Designing a minibinder against pyridoxamine 5'-phosphate oxidase

The target is a pyridoxamine 5'-phosphate oxidase from Acidimicrobiales, or possibly one domain of it. The site combines several strands, a helix arginine and a long loop rich in proline and serine.

Target sequence: MSIEVPISQLPDELARREFGYLVTVGDDARAHVIALRTRVVRGADGAVVLRFETGSGRASRNVAGRPTVTVVFPPVELPHTEAGDMTLIVDGVARIADGSIDDALDVTPTWAVLHRAAPPLDPPSTSPSSSSSPS

Starting minibinder, 63 residues: HLRDFDVFFEDGPVMVIEAESLEEALEILHTLMSPPLGRGEKIRARIEWKVGDEPRSVDVLQS

Backbone model:
């Protein structure tokens, strides 16, 4: 189940979501994921922009070569909205923010949805033993 | 300190999660299992990382 979110409503949806998982793709076509603090800022024309203060050179290098990104925000407890406990997924175009400072990235959103959270994962294990699973 | 957790899906792609701990990497992975990544089928993956030069791994399932 997914619910499209108008870009103009993103500041409201992000009000309690401090961290997003920034997904970028490298030249080897592999995904890289890192958790980053997210701020909503306004561009010169008042457009919604998501700002990330990256500490990761890999995210910045990926964006330089492949600027299309996805940001995934985990569910938050939103007791007053129908969208509580939903994952927020935002597609956008990233650019490295001006200057040589802090490796900031600005993401201009192009699409956003709320999606039902995934079922829980089983507890991790170190590997199955050589004995087969009971079947 | 961030480290790389290489995630190998049994029938699909490879990704790298940069995280401070296995617990954080698992939380990130769980969130990503929503679409667009998940399709409602059980997911099997192996996560590999290193402590110093020592390899570590766990298997992860979605029940």
């Amino acid at each position: 189940m997914s619910i499209e979110v108008p870009i103009s409503q993103l500041p409201d949806e992000l009000a309690r979501r401090e961290f997003g998982y920034l997904v970028t793709v490298g030249d080897d076509a592999r995904a890289h994921v890192i958790a980053l603090r997210t701020r909503v800022v306004r561009g010169a024309d008042g457009a919604v922009v998501l700002r990330f203060e990256t500490g990761s050179g890999r995210a910045s290098r990926n964006v330089a070569g492949r600027p299309t990104v996805t940001v995934v925000f985990p569910p938050v407890e939103l007791p007053h909205t129908e969208a509580g406990d939903m994952t927020l997924i935002v597609d956008g175009v990233a650019r490295i923010a001006d200057g040589s400072i802090d490796d900031a990235l600005d993401v201009t959103p192009t699409w956003a949805v709320l999606h039902r959270a995934a079922p829980p994962l089983d507890p991790p294990s170190t590997s199955p033993s050589s004995s087969s699973s009971p079947s | 300190h961030l480290r790389d957790f290489d995630v190998f899906f049994e029938d699909g792609p490879v990704m790298v999660i940069e995280a401070e701990s296995l617990e954080e990497a698992l939380e990130i992975l769980h969130t990503l299992m929503s679409p667009p990544l998940g399709r409602g089928e059980k997911i099997r993956a192996r996560i590999e990382w290193k402590v110093g030069d020592e390899p570590r791994s766990v298997d992860v399932l979605q029940s």

All structures and changes in binding here are computed, with no measurement to confirm them.

At the start, binder strand 2 pairs with target A31 and V33, binder helix 1 lies against target Y21, V72 and A118 to L121, and binder strand 4 follows the long loop. Each design is built on and compared with the reference, the best design so far.

What do D6T and S57A do together? Predicted affinity increases, and both edits enter the reference. Binder position 6 has no lasting target contact before or after, while position 57 goes from grazing target T126 and S127 to grazing only T126. Elsewhere, binder M15 gains contact with target V33, and binder E18 settles against target H32 and forms a salt bridge with R58. The benefit may be indirect, and neither edit can be credited alone.

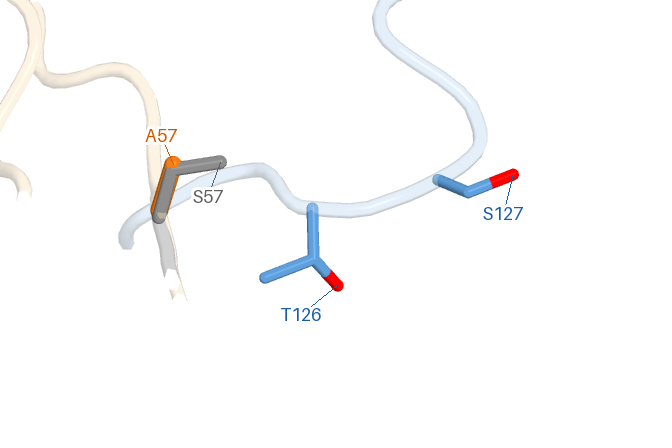
S57A near target T126 and S127, with the old side chain gray, the new one orange and target residues blue. Each close-up shows one of several predicted models, with close polar atoms joined by dashes; only those that persist from model to model count as bonds in the text.

How does a design with V16R and H30R fare? It is expected to be a far weaker binder. In the reference, V16 makes backbone hydrogen bonds with target A31 and V33, and H30 bonds to the backbone of target A118 and P119. The variant cannot be placed reliably. Arginine at 16 might be repelled by target R30 and R58, but losing the histidine could matter as much.

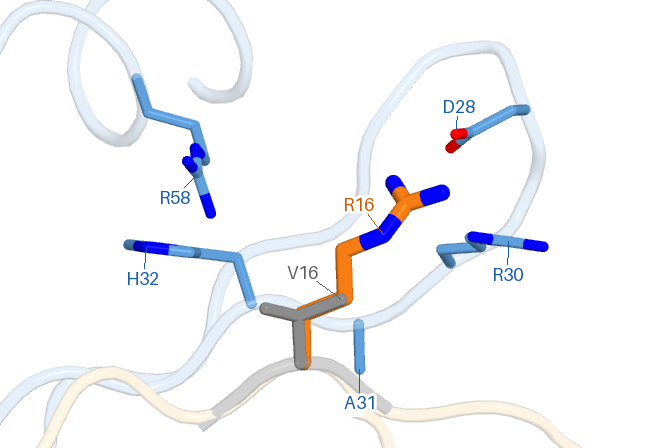
V16R laid onto the earlier pose, near target R30, A31, H32 and R58.

What follows from L32Q alone? Predicted binding is much weaker. Binder L32, on helix 1, rests against target V33 and V72, and with glutamine there no dependable arrangement emerges. A polar amide probably suits these valines poorly, since their side chains offer it no hydrogen bonds.

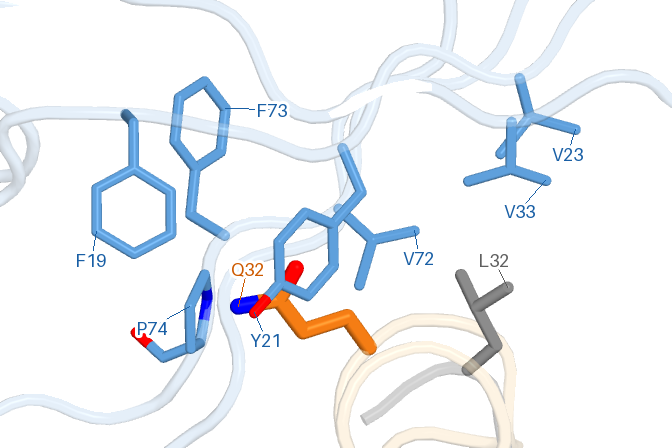
L32Q laid onto the earlier pose, among target Y21, V23, V33 and V72.

What is the effect of E18F with E27L? Predicted affinity decreases sharply. Binder E18 hydrogen bonds to target H32, lies against I34 and pairs its charge with R58, whereas binder E27 only brushes target Y21. The new contacts are uncertain, but phenylalanine cannot supply those polar side-chain interactions, making position 18 the likelier cause.

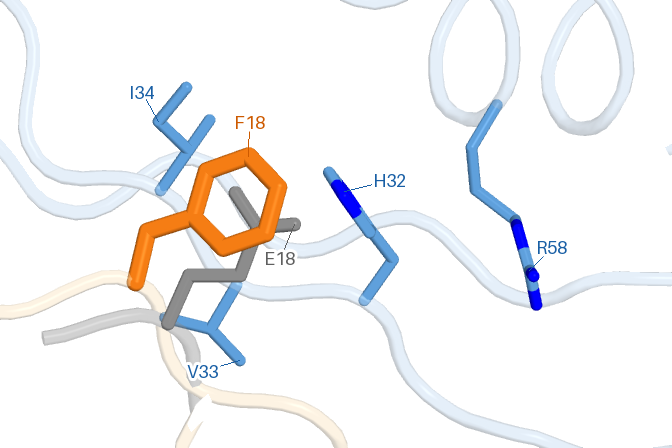
E18F beside target H32, V33, I34 and R58.

And E18L with L29T? Here too, predicted binding is far weaker. Leucine has no carboxylate for target H32 and R58, and threonine shortens a helix side chain that touched target L121. With no trustworthy model of the complex, either loss could be responsible.

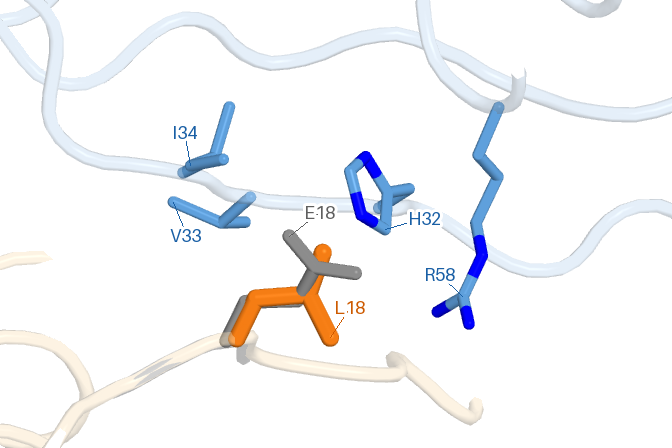
E18L laid onto the earlier pose, beside target H32, I34 and R58.

What happens with I17T and E18D? The design is expected to be a much weaker binder, and its placement is unresolved. Aspartate keeps the charge but is shorter, so it may fail to reach both target H32 and R58. Binder I17 only skims target V33, though a polar replacement could also disturb the binder's own fold.

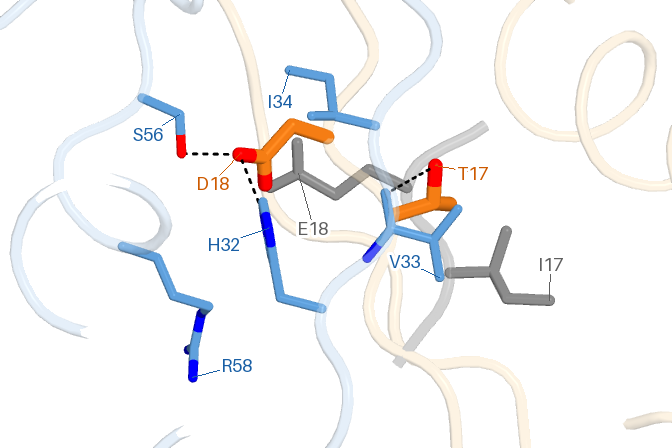
E18D and I17T with target H32, V33, I34, S56 and R58.

How does V16L compare with the reference? Predicted affinity decreases. Leucine keeps the backbone bonds to target A31 and V33 and adds contact with H32 and R58, but the binder shifts. Although its E18 gains a hydrogen bond to target S56, its V14 and M15 lose interactions with target A31, and its L29 leaves target L121. The extra bulk seems to unseat neighboring contacts.

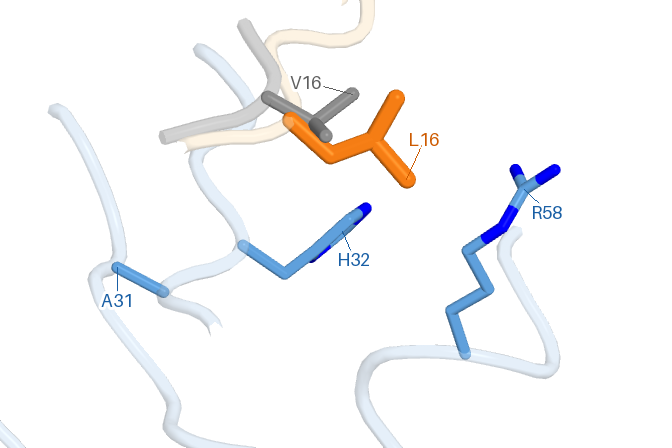
V16L beside target A31, H32 and R58.

What comes of I28R with H30L? There is a large decrease in predicted affinity. Binder I28 lay against target Y21, a ring that suits a nonpolar partner, and leucine at 30 cannot reproduce histidine's hydrogen bonding to the target loop. Either edit could explain the result, as the variant has no reliable bound structure.

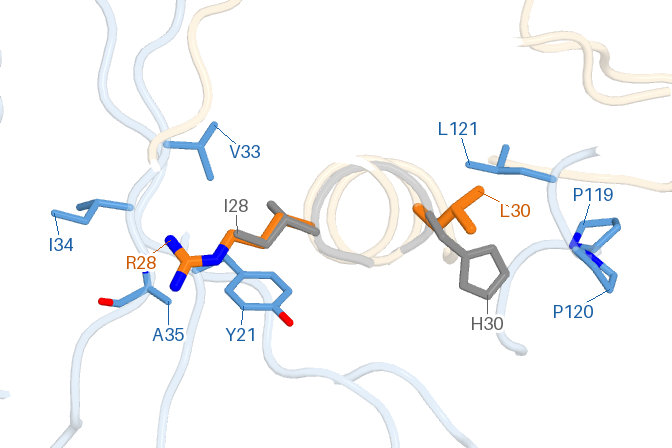
H30L and I28R laid onto the earlier pose, near target Y21, P119, P120 and L121.

Where do K50Y and L61V lead? Predicted binding is far weaker. Binder position 50 stays out of steady contact, while position 61 loses its backbone bond with target D122. The binder moves, giving up a backbone bond to target A31 and contacts with L121 and P124, despite gains at H32 and S56. Strand 4 may have lost its hold on the loop, but the edits are not separated.

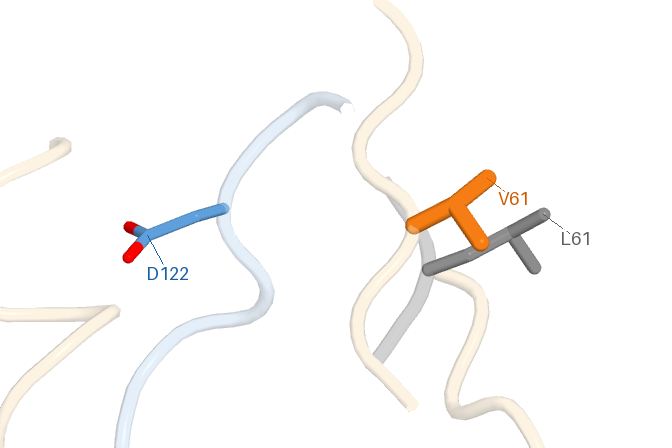
L61V near target D122.

What does I17H do? Predicted affinity decreases. Histidine presses more fully against target V33 than isoleucine did, yet binder M15 loses that same partner, binder E18 loses its salt bridge with target R58, and binder Q62 leaves target L121. Closer contact at one position appears to cost the interactions around it.

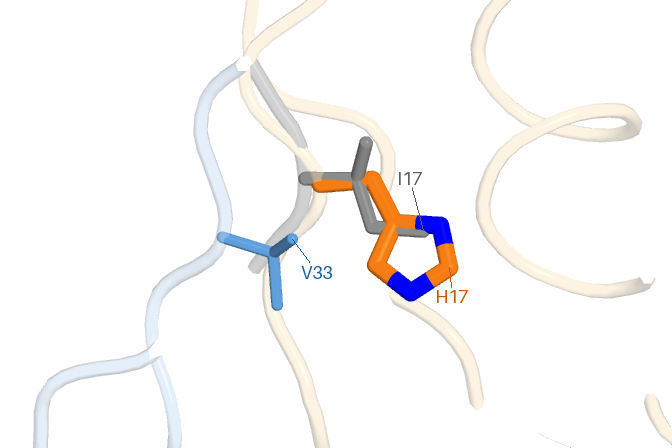
I17H beside target V33.

How does P36R turn out? Predicted binding is stronger, and the edit joins the reference. The proline, in helix 1, touched target I89, whereas arginine has no persistent partner. Contacts along the target loop rearrange: binder R46 and A57 gain hydrogen bonds with target S129, while binder L26 and L29 release target P124 and L121. Removing a rigid proline may permit this, but no contact of the arginine explains the gain.

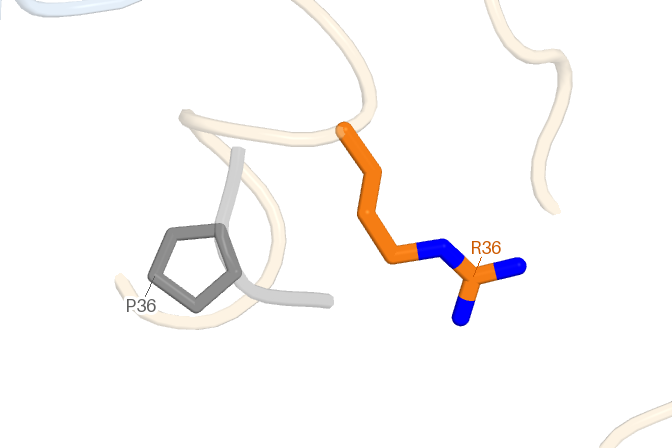
P36R, with the old binder laid onto the new pose.

What about V14R? This design is expected to be a weaker binder. The valine lay against target R30 and made a backbone bond with target A31. Arginine still touches R30, but loses that bond and brings positive charges together, which probably causes repulsion. Hydrogen bonds to target S127 and S129 also disappear.

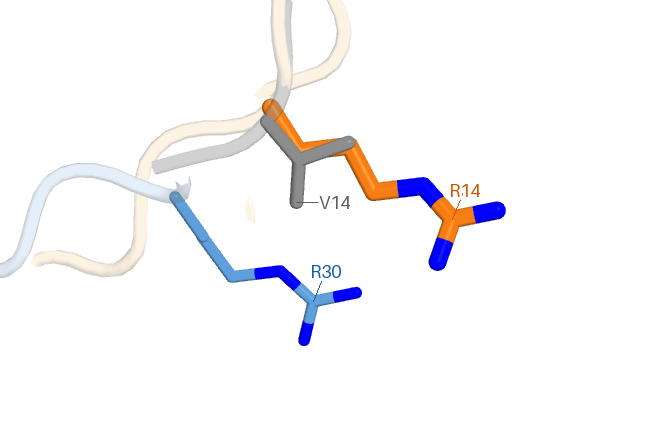
V14R beside target R30.

What results from L61I? Predicted affinity is essentially unchanged, so the reference keeps leucine. By now binder L61 only grazes target P124 and S125. Isoleucine, similar in size and chemistry, adds a backbone bond with S125 to no evident advantage.

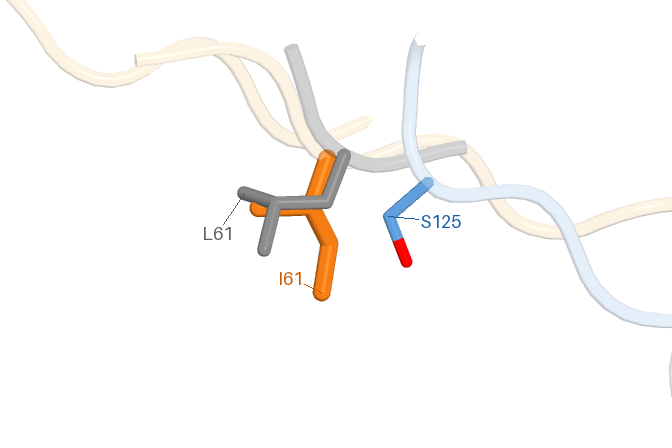
L61I near target S125.

How do V16A and D59E perform together? Predicted binding is weaker. Alanine retains valine's contacts with target A31, H32 and V33, although binder V14 loses its backbone bond to A31. On strand 4, position 59 loses its backbone bond with target S127, and the binder's bonds to target S129 go too. Loosening in either region could account for the decrease.

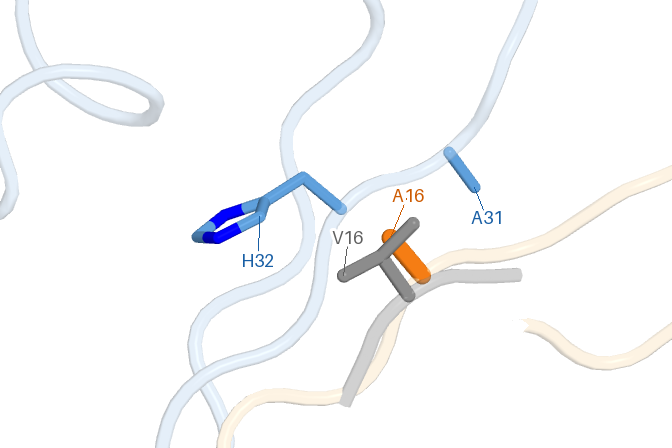
V16A beside target A31 and H32.

What is the outcome of S34G with Q62M? Predicted affinity increases, and both edits are carried forward. Glycine gives up serine's hydrogen bond to the backbone of target A118. Methionine rests on target L121, a plausible nonpolar match, where glutamine had no stable contact in the reference. Binder H30 also regains contact with target A118 and a bond to P119. The share of each edit is unknown.

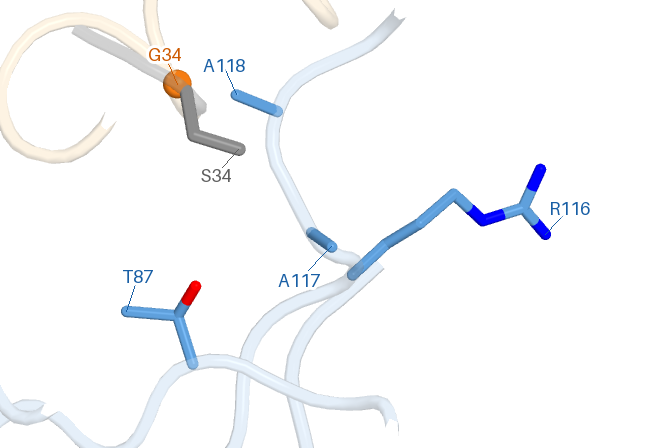
S34G near target T87, R116, A117 and A118.

What do L37S and L61Y bring? The design is expected to be a far weaker binder. Binder L37 covered target P119, while the small, polar serine merely brushes A118, and binder H30 loses its hold on target A118, P119 and L121. Tyrosine gains a backbone bond with target S125, as isoleucine did without harm. This suggests L37S as the cause, although tyrosine's bulk may contribute.

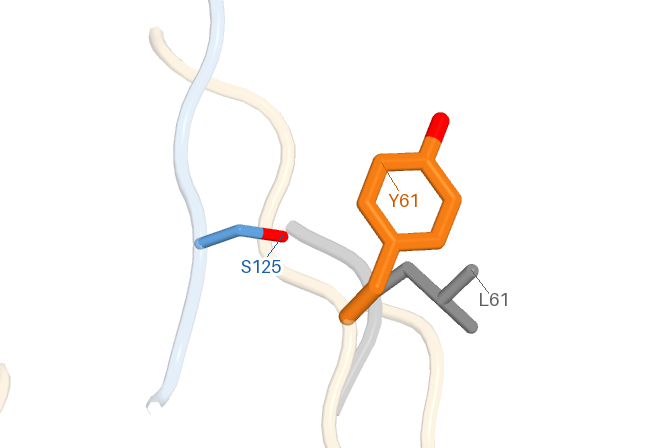
L61Y near target S125.

The best design overall carries D6T, S34G, P36R, S57A and Q62M. Its interface is modelled with confidence, and its predicted binding is far stronger than that of the start.

Final sequence: HLRDFTVFFEDGPVMVIEAESLEEALEILHTLMGPRLGRGEKIRARIEWKVGDEPRAVDVLMS

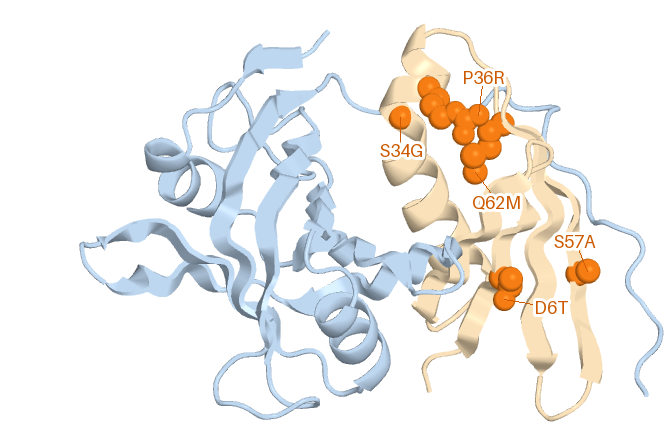
The final complex, with the target pale blue, the binder pale orange and side chains that differ from the start as orange spheres.

The predictions favor a binder whose strand 2 pairs with target A31 and V33, with valines at 14 and 16, isoleucine at 17, and glutamate at 18 reaching target H32 and R58. On helix 1 they favor nonpolar I28 and L32 against target Y21, V33 and V72, with H30 and L37 holding the loop around target P119. Farther along, binder M62 meets target L121, and binder R46 and D59 hydrogen bond to target S129. Arginine is preferred to proline at binder position 36. Single edits support the choices at 14, 16, 17, 32 and 36, while the others rest on paired edits or modelled contacts. The predictions argue against positive charge beside target R30, extra bulk at binder positions 16 and 17, a polar residue at 32 and, less certainly, any shortening or neutralizing of binder E18.